# Substitutions in a nanobody against a DUF2442 domain-containing protein

The target is a DUF2442 domain-containing protein from the Terrabacteria group.

Target sequence: MIPKLFQVKPLEGYRLLLEYSNGEKRILDTSYWLEKPMYQELKNVTLFNTVKISGITVMWVNGQDIAPDDLYEYSLPVAVSVII

Starting nanobody, numbered sequentially along the chain: QVQLQESGGGLVQAGGSLRLSCAASGTISSFNATGWYRQAPGKERELVAGINNGGNTIYADSVKGRFTISRDNAKNTVYLQMNSLKPEDTAVYYCAVGNFLSAGSVDDVDYWGQGTQVTVSS

Computed backbone of the complex, before any changes:
Amino acid sequence: MIPKLFQVKPLEGYRLLLEYSNGEKRILDTSYWLEKPMYQELKNVTLFNTVKISGITVMWVNGQDIAPDDLYEYSLPVAVSVII
Amino acid sequence: QVQLQESGGGLVQAGGSLRLSCAASGTISSFNATGWYRQAPGKERELVAGINNGGNTIYADSVKGRFTISRDNAKNTVYLQMNSLKPEDTAVYYCAVGNFLSAGSVDDVDYWGQGTQVTVSS
Repeated sequence: MIPKLFQVKPLEGYRLLLEYSNGEKRILDTSYWLEKPMYQELKNVTLFNTVKISGITVMWVNGQDIAPDDLYEYSLPVAVSVII
Repeated sequence: QVQLQESGGGLVQAGGSLRLSCAASGTISSFNATGWYRQAPGKERELVAGINNGGNTIYADSVKGRFTISRDNAKNTVYLQMNSLKPEDTAVYYCAVGNFLSAGSVDDVDYWGQGTQVTVSS
């Protein structure tokens, strides 16, 4: 089962640091979403940095979110990623 | 400006229980999480438990099943119920508020309490 998302932190390069309730830390590169027209507002760094936990996923101040399964499936464990 | 005040620490025999409280002054809802860290002599401060704005929790492996974090939003207070205490739980316990409370880092904690001593005798 996918663990529950506990915290999110925006990183440089439109990445998200995700911490899950089981202690896992993962990094999501959001480039896939930013290529879609619906998500292009998030290229504004100020807007991108508004990301917060919303229920079991994340949400930006403009109301956009990412599906919770996608956060986990497309993210990588920190052991294979560099944290800035 | 947020101020955090811990209470409920003290001396207890192994196997005993304590309940820590952290009363907050000011608005903490704009932060992602509230939690408890502890620091034993000669060790680095480590995350013990956290609760996010949605009510989801995280625990250090060493305390899972023994400690429970909870929140009373009406009192702006976070609690740590500590059961089955062991001598290795001896530490100063700090309440913390921040946008990212991490097991491996304290860099993103925005506000700390003053700390309350917990001593577990064998």

All structures, and all verdicts on whether binding rises, falls or holds, are computed rather than measured.

Round 1. I51W, in the nanobody's CDR2, is predicted to destabilize the complex. It exchanges a branched aliphatic side chain for a much larger indole. Neither the starting design nor the variant can be placed reliably on the target, so contacts cannot explain the result. The starting design remains the parent, the design on which the next substitution is made.

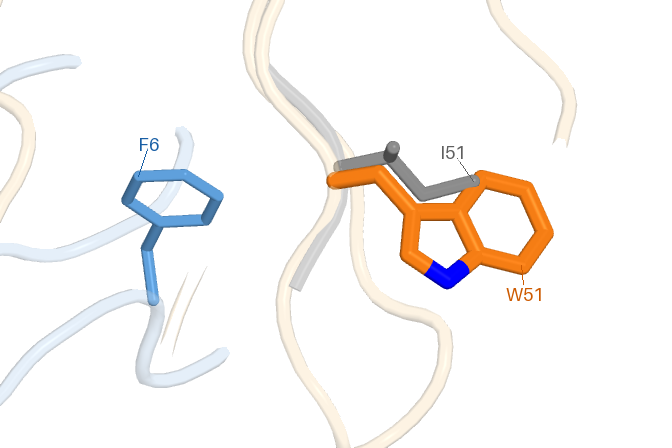
I51W near target F6, with the old side chain in gray, the new one in orange and target residues in blue. The close-ups each come from a single predicted structure, whose polar contacts are dashed; the description keeps to bonds found in a majority of the models.

Round 2. T57Y/I58V, at adjacent CDR2 positions, is expected to hurt. One substitution adds an aromatic ring and the other trims a hydrophobic side chain. The binding mode is still uncertain, and the two effects cannot be separated. Neither is kept.

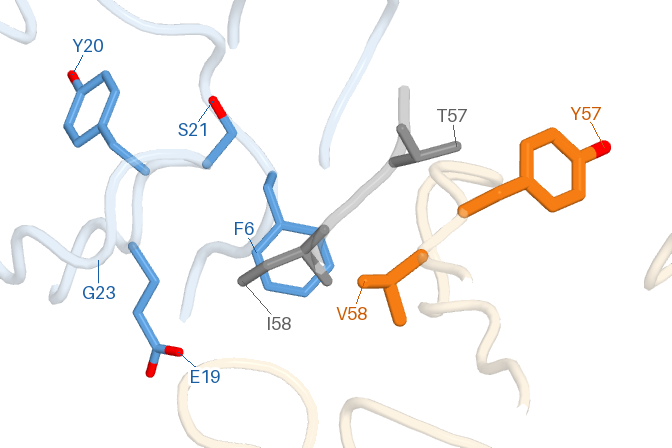
T57Y/I58V with target F6, E19, Y20, S21 and G23.

Round 3. With N56R in CDR2, predicted binding is reduced. A short, neutral amide becomes a long, positively charged side chain, but without a trustworthy model of either complex no particular interaction can be blamed. The parent keeps N56.

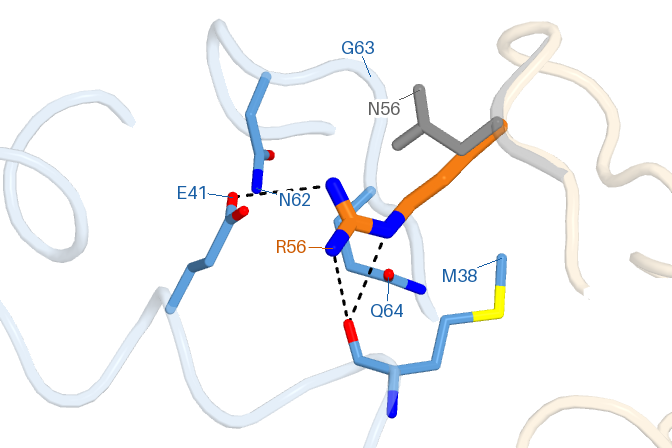
N56R, with the old binder superimposed on the new pose, beside target M38, E41, N62, G63 and Q64.

Round 4. N32Q, in CDR1, is predicted to stabilize the complex. The nanobody now adopts a well-defined position, with Q32 resting against target Q7 and hydrogen bonding to the backbone of target V8. Glutamine carries the same amide as asparagine, one methylene farther out, and that extra reach probably lets it meet the target strand. This variant becomes the parent.

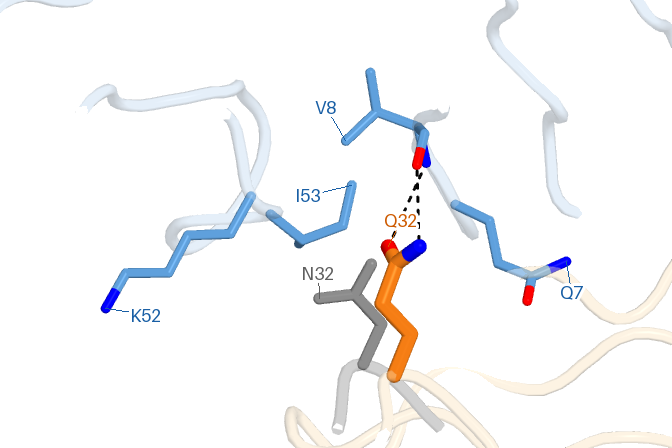
N32Q with target Q7, V8, K52 and I53.

Round 5. L101T, in CDR3, is predicted to be strongly deleterious. In the parent, the backbone of L101 hydrogen bonds to target Q7; with threonine, the complex has no reliable arrangement. Threonine has the same backbone groups, so that bond alone does not explain the loss. A larger hydrophobic side chain may be needed to hold the loop in shape. L101 stays.

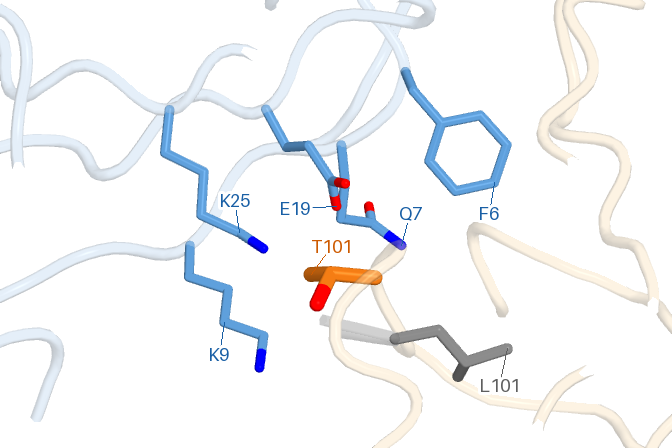
L101T with target F6, Q7, K9, E19 and K25.

Round 6. The CDR2 substitution N52F is expected to hurt badly. The parent's N52 lies against target F6 and hydrogen bonds to its backbone, whereas the variant cannot be placed with confidence. Phenylalanine might seem a natural partner for another aromatic ring, but it gives up the amide's hydrogen bond and may be too large for the space. The parent is unchanged.

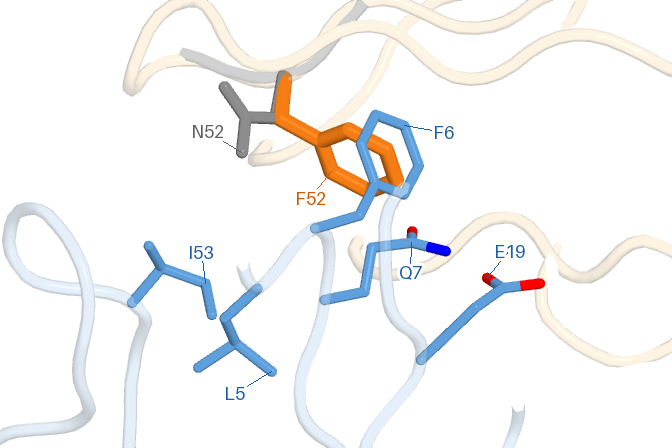
N52F, overlaid on the parent's pose, with target L5, F6, Q7, E19 and I53.

Round 7. I58L/F100W/D108E alters CDR2 and CDR3, and predicted binding is improved. L58 keeps isoleucine's contacts with target F6 and E19 but not S21. W100 covers target Q7, V8, K9, L17 and E19, as phenylalanine did, with a broader ring. E108 preserves the salt bridge to target K9 and now also lies against that lysine. Elsewhere, binder Q32 and N52 gain hydrogen bonds to the backbones of target I53 and L5, respectively, while Q32 loses its packing with target Q7 and binder S102 its hydrogen bond to target K25. A closer fit around K9 is a plausible reason for the gain, though no substitution is tested alone. All three are carried forward.

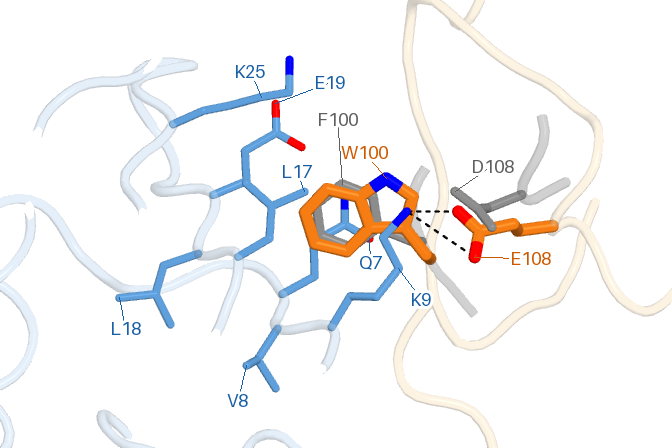
F100W and D108E with target Q7, V8, K9, L17, L18, E19 and K25.

Round 8. Q32Y/W100F/G104R, spanning CDR1 and CDR3, is predicted to destabilize the complex greatly. No dependable binding mode remains. Tyrosine removes the amide that bonded to the backbones of target V8 and I53, and arginine replaces a glycine that had no lasting target contact but may give the loop flexibility. F100 supported a defined complex earlier, so it seems unlikely to be the whole cause. The set is discarded.

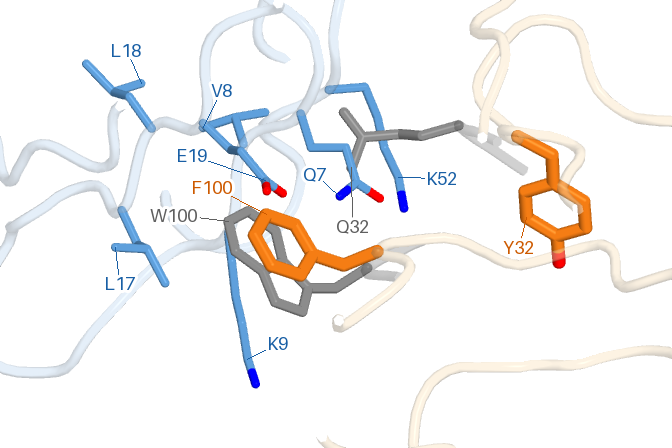
Q32Y and W100F with target Q7, V8, K9, L17, L18, E19 and K52.

Round 9. Q32E, in CDR1, is predicted to be deleterious. Q32 bonded to the backbones of target V8 and I53, whereas E32 only grazes target K52. Binder N52 also loses its bond to target L5, although binder L58 and S102 recover contacts with target S21 and K25. Glutamate matches glutamine in size but cannot donate a hydrogen bond to a backbone carbonyl, and the nearby lysine apparently does not compensate. Q32 is retained.

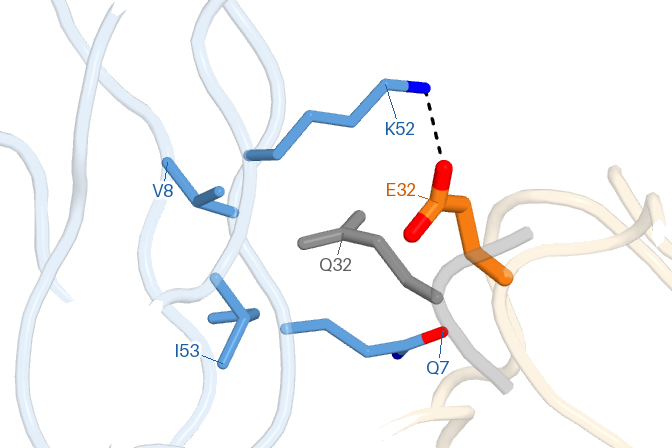
Q32E with target Q7, V8, K52 and I53.

Round 10. A33L/L101F, in CDR1 and CDR3, is expected to help. Alanine contacted only target F6, while L33 reaches Q7 as well, and F101 preserves the main-chain hydrogen bond to target Q7. Binder L58 trades target E19 for S21, and binder Q32 loses its bond to target V8. Fuller packing at position 33 could account for the gain, but F101 may contribute too. Both enter the parent.

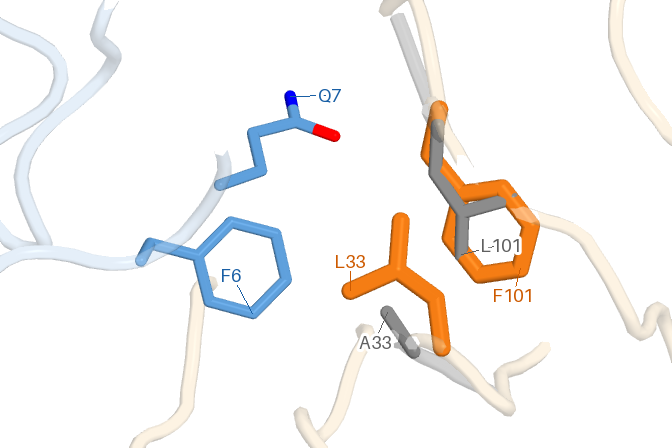
A33L/L101F with target F6 and Q7.

Round 11. With L33F/N52T/W100F, one substitution in each CDR, predicted binding is sharply reduced. The parent's residues together cover target F6 through K9 and L17, and the variant has no well-defined position. Crowding at 33, loss of the amide that bonds to the target F6 backbone, and a smaller ring at 100 are all possible causes. None of the three is adopted.

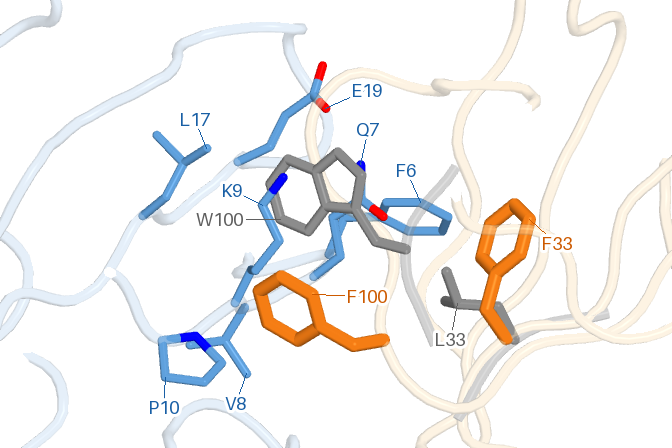
L33F and W100F, overlaid on the parent's pose, with target F6, Q7, V8, K9, P10, L17 and E19.

Round 12. E108Y, in CDR3, is predicted to destabilize the complex. Tyrosine still lies against target K9, but the salt bridge made by glutamate is gone. Since the packing survives, the negative charge is probably what makes this position useful. The parent keeps E108.

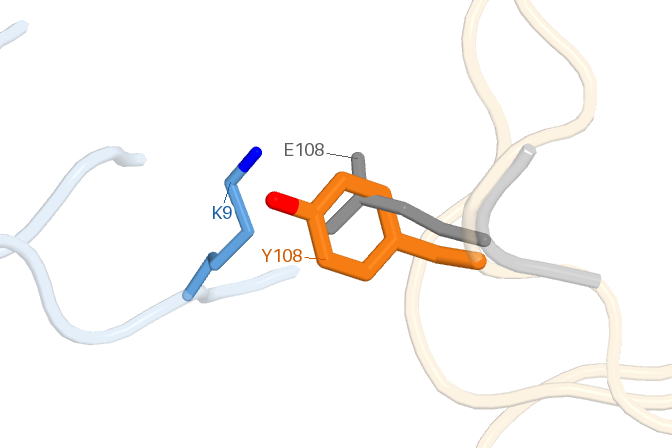
E108Y with target K9.

Round 13. N53V, in CDR2, is predicted to be beneficial. Asparagine hydrogen bonded to the backbone of target I53. Valine only brushes that residue, but binder Q32 now settles against it. The direct contacts do not readily explain the gain; perhaps the old hydrogen bond did little to repay the cost of stripping water from the amide. V53 is carried forward.

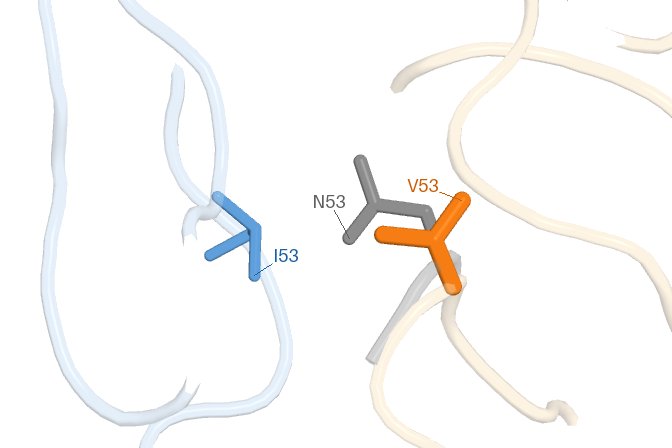
Binder N53V with target I53.

Round 14. I51S/W100L, in CDR2 and CDR3, is expected to hurt severely. The parent's I51 makes only glancing contact with target F6, while W100 spreads over target Q7, V8, K9 and L17. The variant's placement is unreliable. Leucine probably cannot cover the same surface as an aromatic ring, and serine may weaken the nanobody's own packing beneath CDR2. The pair is dropped.

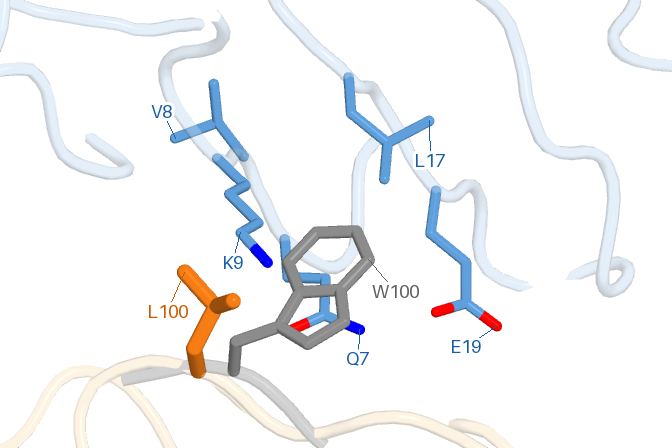
W100L with target Q7, V8, K9, L17 and E19.

Round 15. G50F/N99Y, in CDR2 and CDR3, is predicted to be highly deleterious. In the parent, G50 is just within reach of target F6, and N99 of target Q7 and V8. With both rings added, no convincing complex emerges. Light contact need not mean spare room, and either ring may crowd the interface or distort its loop. The parent stands.

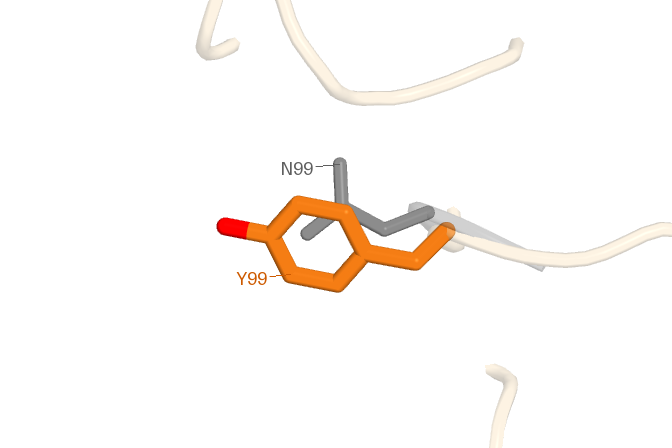
N99Y, overlaid on the parent's pose, with no target residue near enough to draw.

Round 16. With S30D in CDR1, predicted binding is essentially unchanged. Neither serine nor aspartate makes a persistent contact with the target, so the added charge presumably faces solvent. With no clear advantage to the substitution, S30 stays.

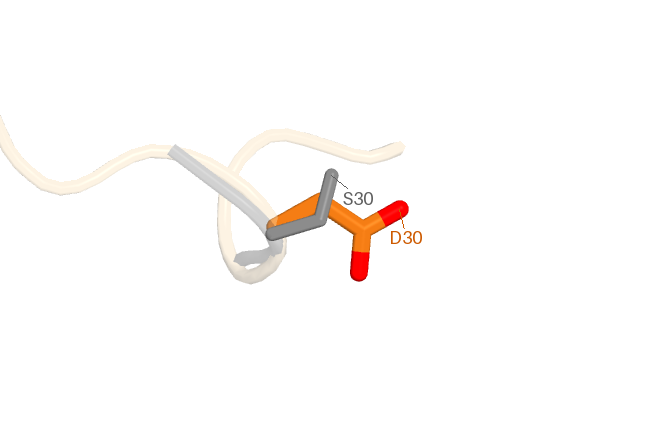
S30D, with no target residue near enough to draw.

Round 17. F101K, in CDR3, is predicted to destabilize the complex severely. F101 bonds to target Q7 through its main chain, and the lysine variant has no settled binding mode. As in round 5, the target contact does not explain why the side chain matters. Leucine and phenylalanine are accepted while threonine and lysine are not, which suggests that nonpolar bulk supports the loop. F101 remains.

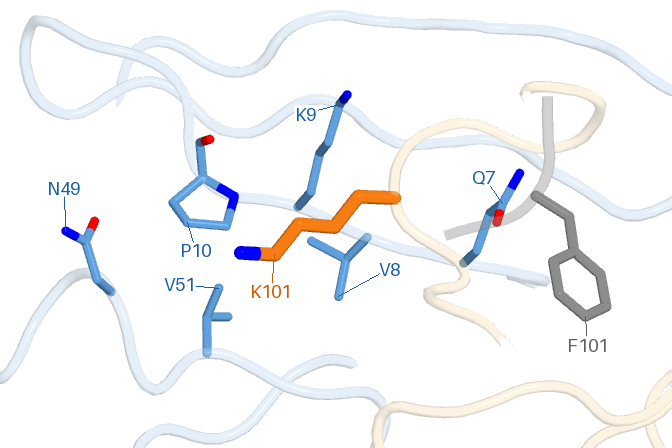
F101K, overlaid on the parent's pose, with target Q7, V8, K9, P10, N49 and V51.

Round 18. N56V, in CDR2, is expected to help. Asparagine lay against target K4 and hydrogen bonded to the backbone of target L5. Valine gives up that bond, keeps K4 and adds contact with target F6. Binder L58 regains target E19, while the backbone of binder T57 loses its bond to target S21. A compact nonpolar group beside the F6 ring seems to outweigh the lost polar contacts. V56 is kept.

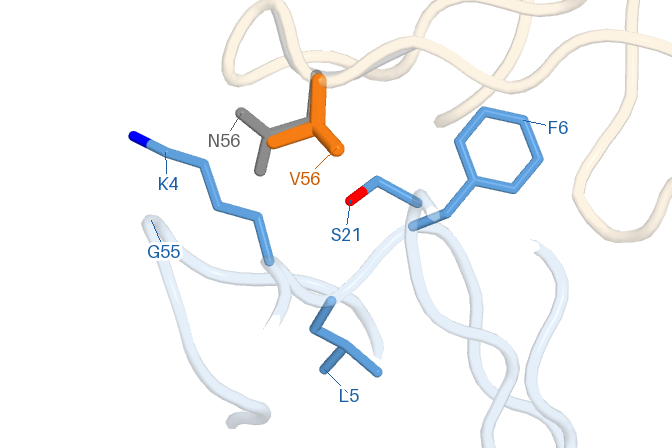
N56V with target K4, L5, F6, S21 and G55.

The best design comes from round 18 and carries N32Q/A33L/N53V/N56V/I58L/F100W/L101F/D108E. Its predicted binding is greatly improved over the start, and its interface is modelled with confidence.

Final sequence: QVQLQESGGGLVQAGGSLRLSCAASGTISSFQLTGWYRQAPGKERELVAGINVGGVTLYADSVKGRFTISRDNAKNTVYLQMNSLKPEDTAVYYCAVGNWFSAGSVDEVDYWGQGTQVTVSS

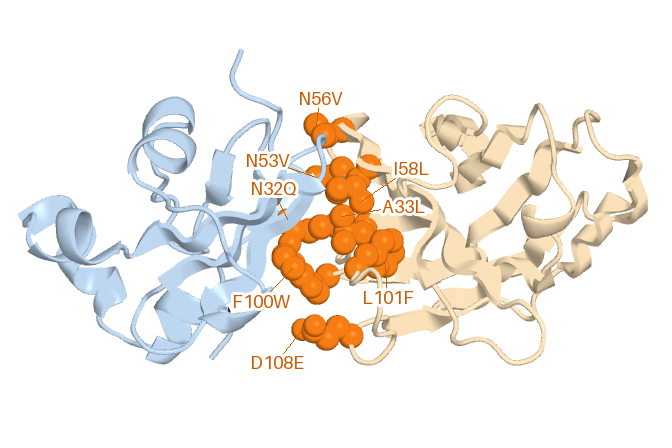
The final complex, with the target in pale blue, the binder in pale orange and side chains that differ from the start as orange spheres.

The predictions favor a binder built around the target strand from F6 to K9. At one end, aliphatic side chains at binder positions 33, 56 and 58 gather around target F6, also reaching Q7, K4 and E19, respectively. At the other, a broad aromatic residue at binder position 100 covers target Q7 through K9 and L17, and an acidic residue at 108 pairs with target K9. L33, L58 and W100 were only tested in combinations, so their individual contributions are less certain than that of V56.

The models also favor amides at binder positions 32 and 52, where Q32 bonds to the backbone of target I53 and N52 to that of target L5 and F6. Not every such bond is worth preserving, since valine is preferred to asparagine at binder positions 53 and 56. Binder position 101 appears to need a large hydrophobic side chain, even though its bond to target Q7 comes from the main chain.

The predictions argue against an acid at binder position 32, an aromatic ring at 52, a small polar or positively charged residue at 101, and loss of the negative charge at 108. They also disfavor adding rings at 50 and 99 together, or shrinking 51 and 100 together.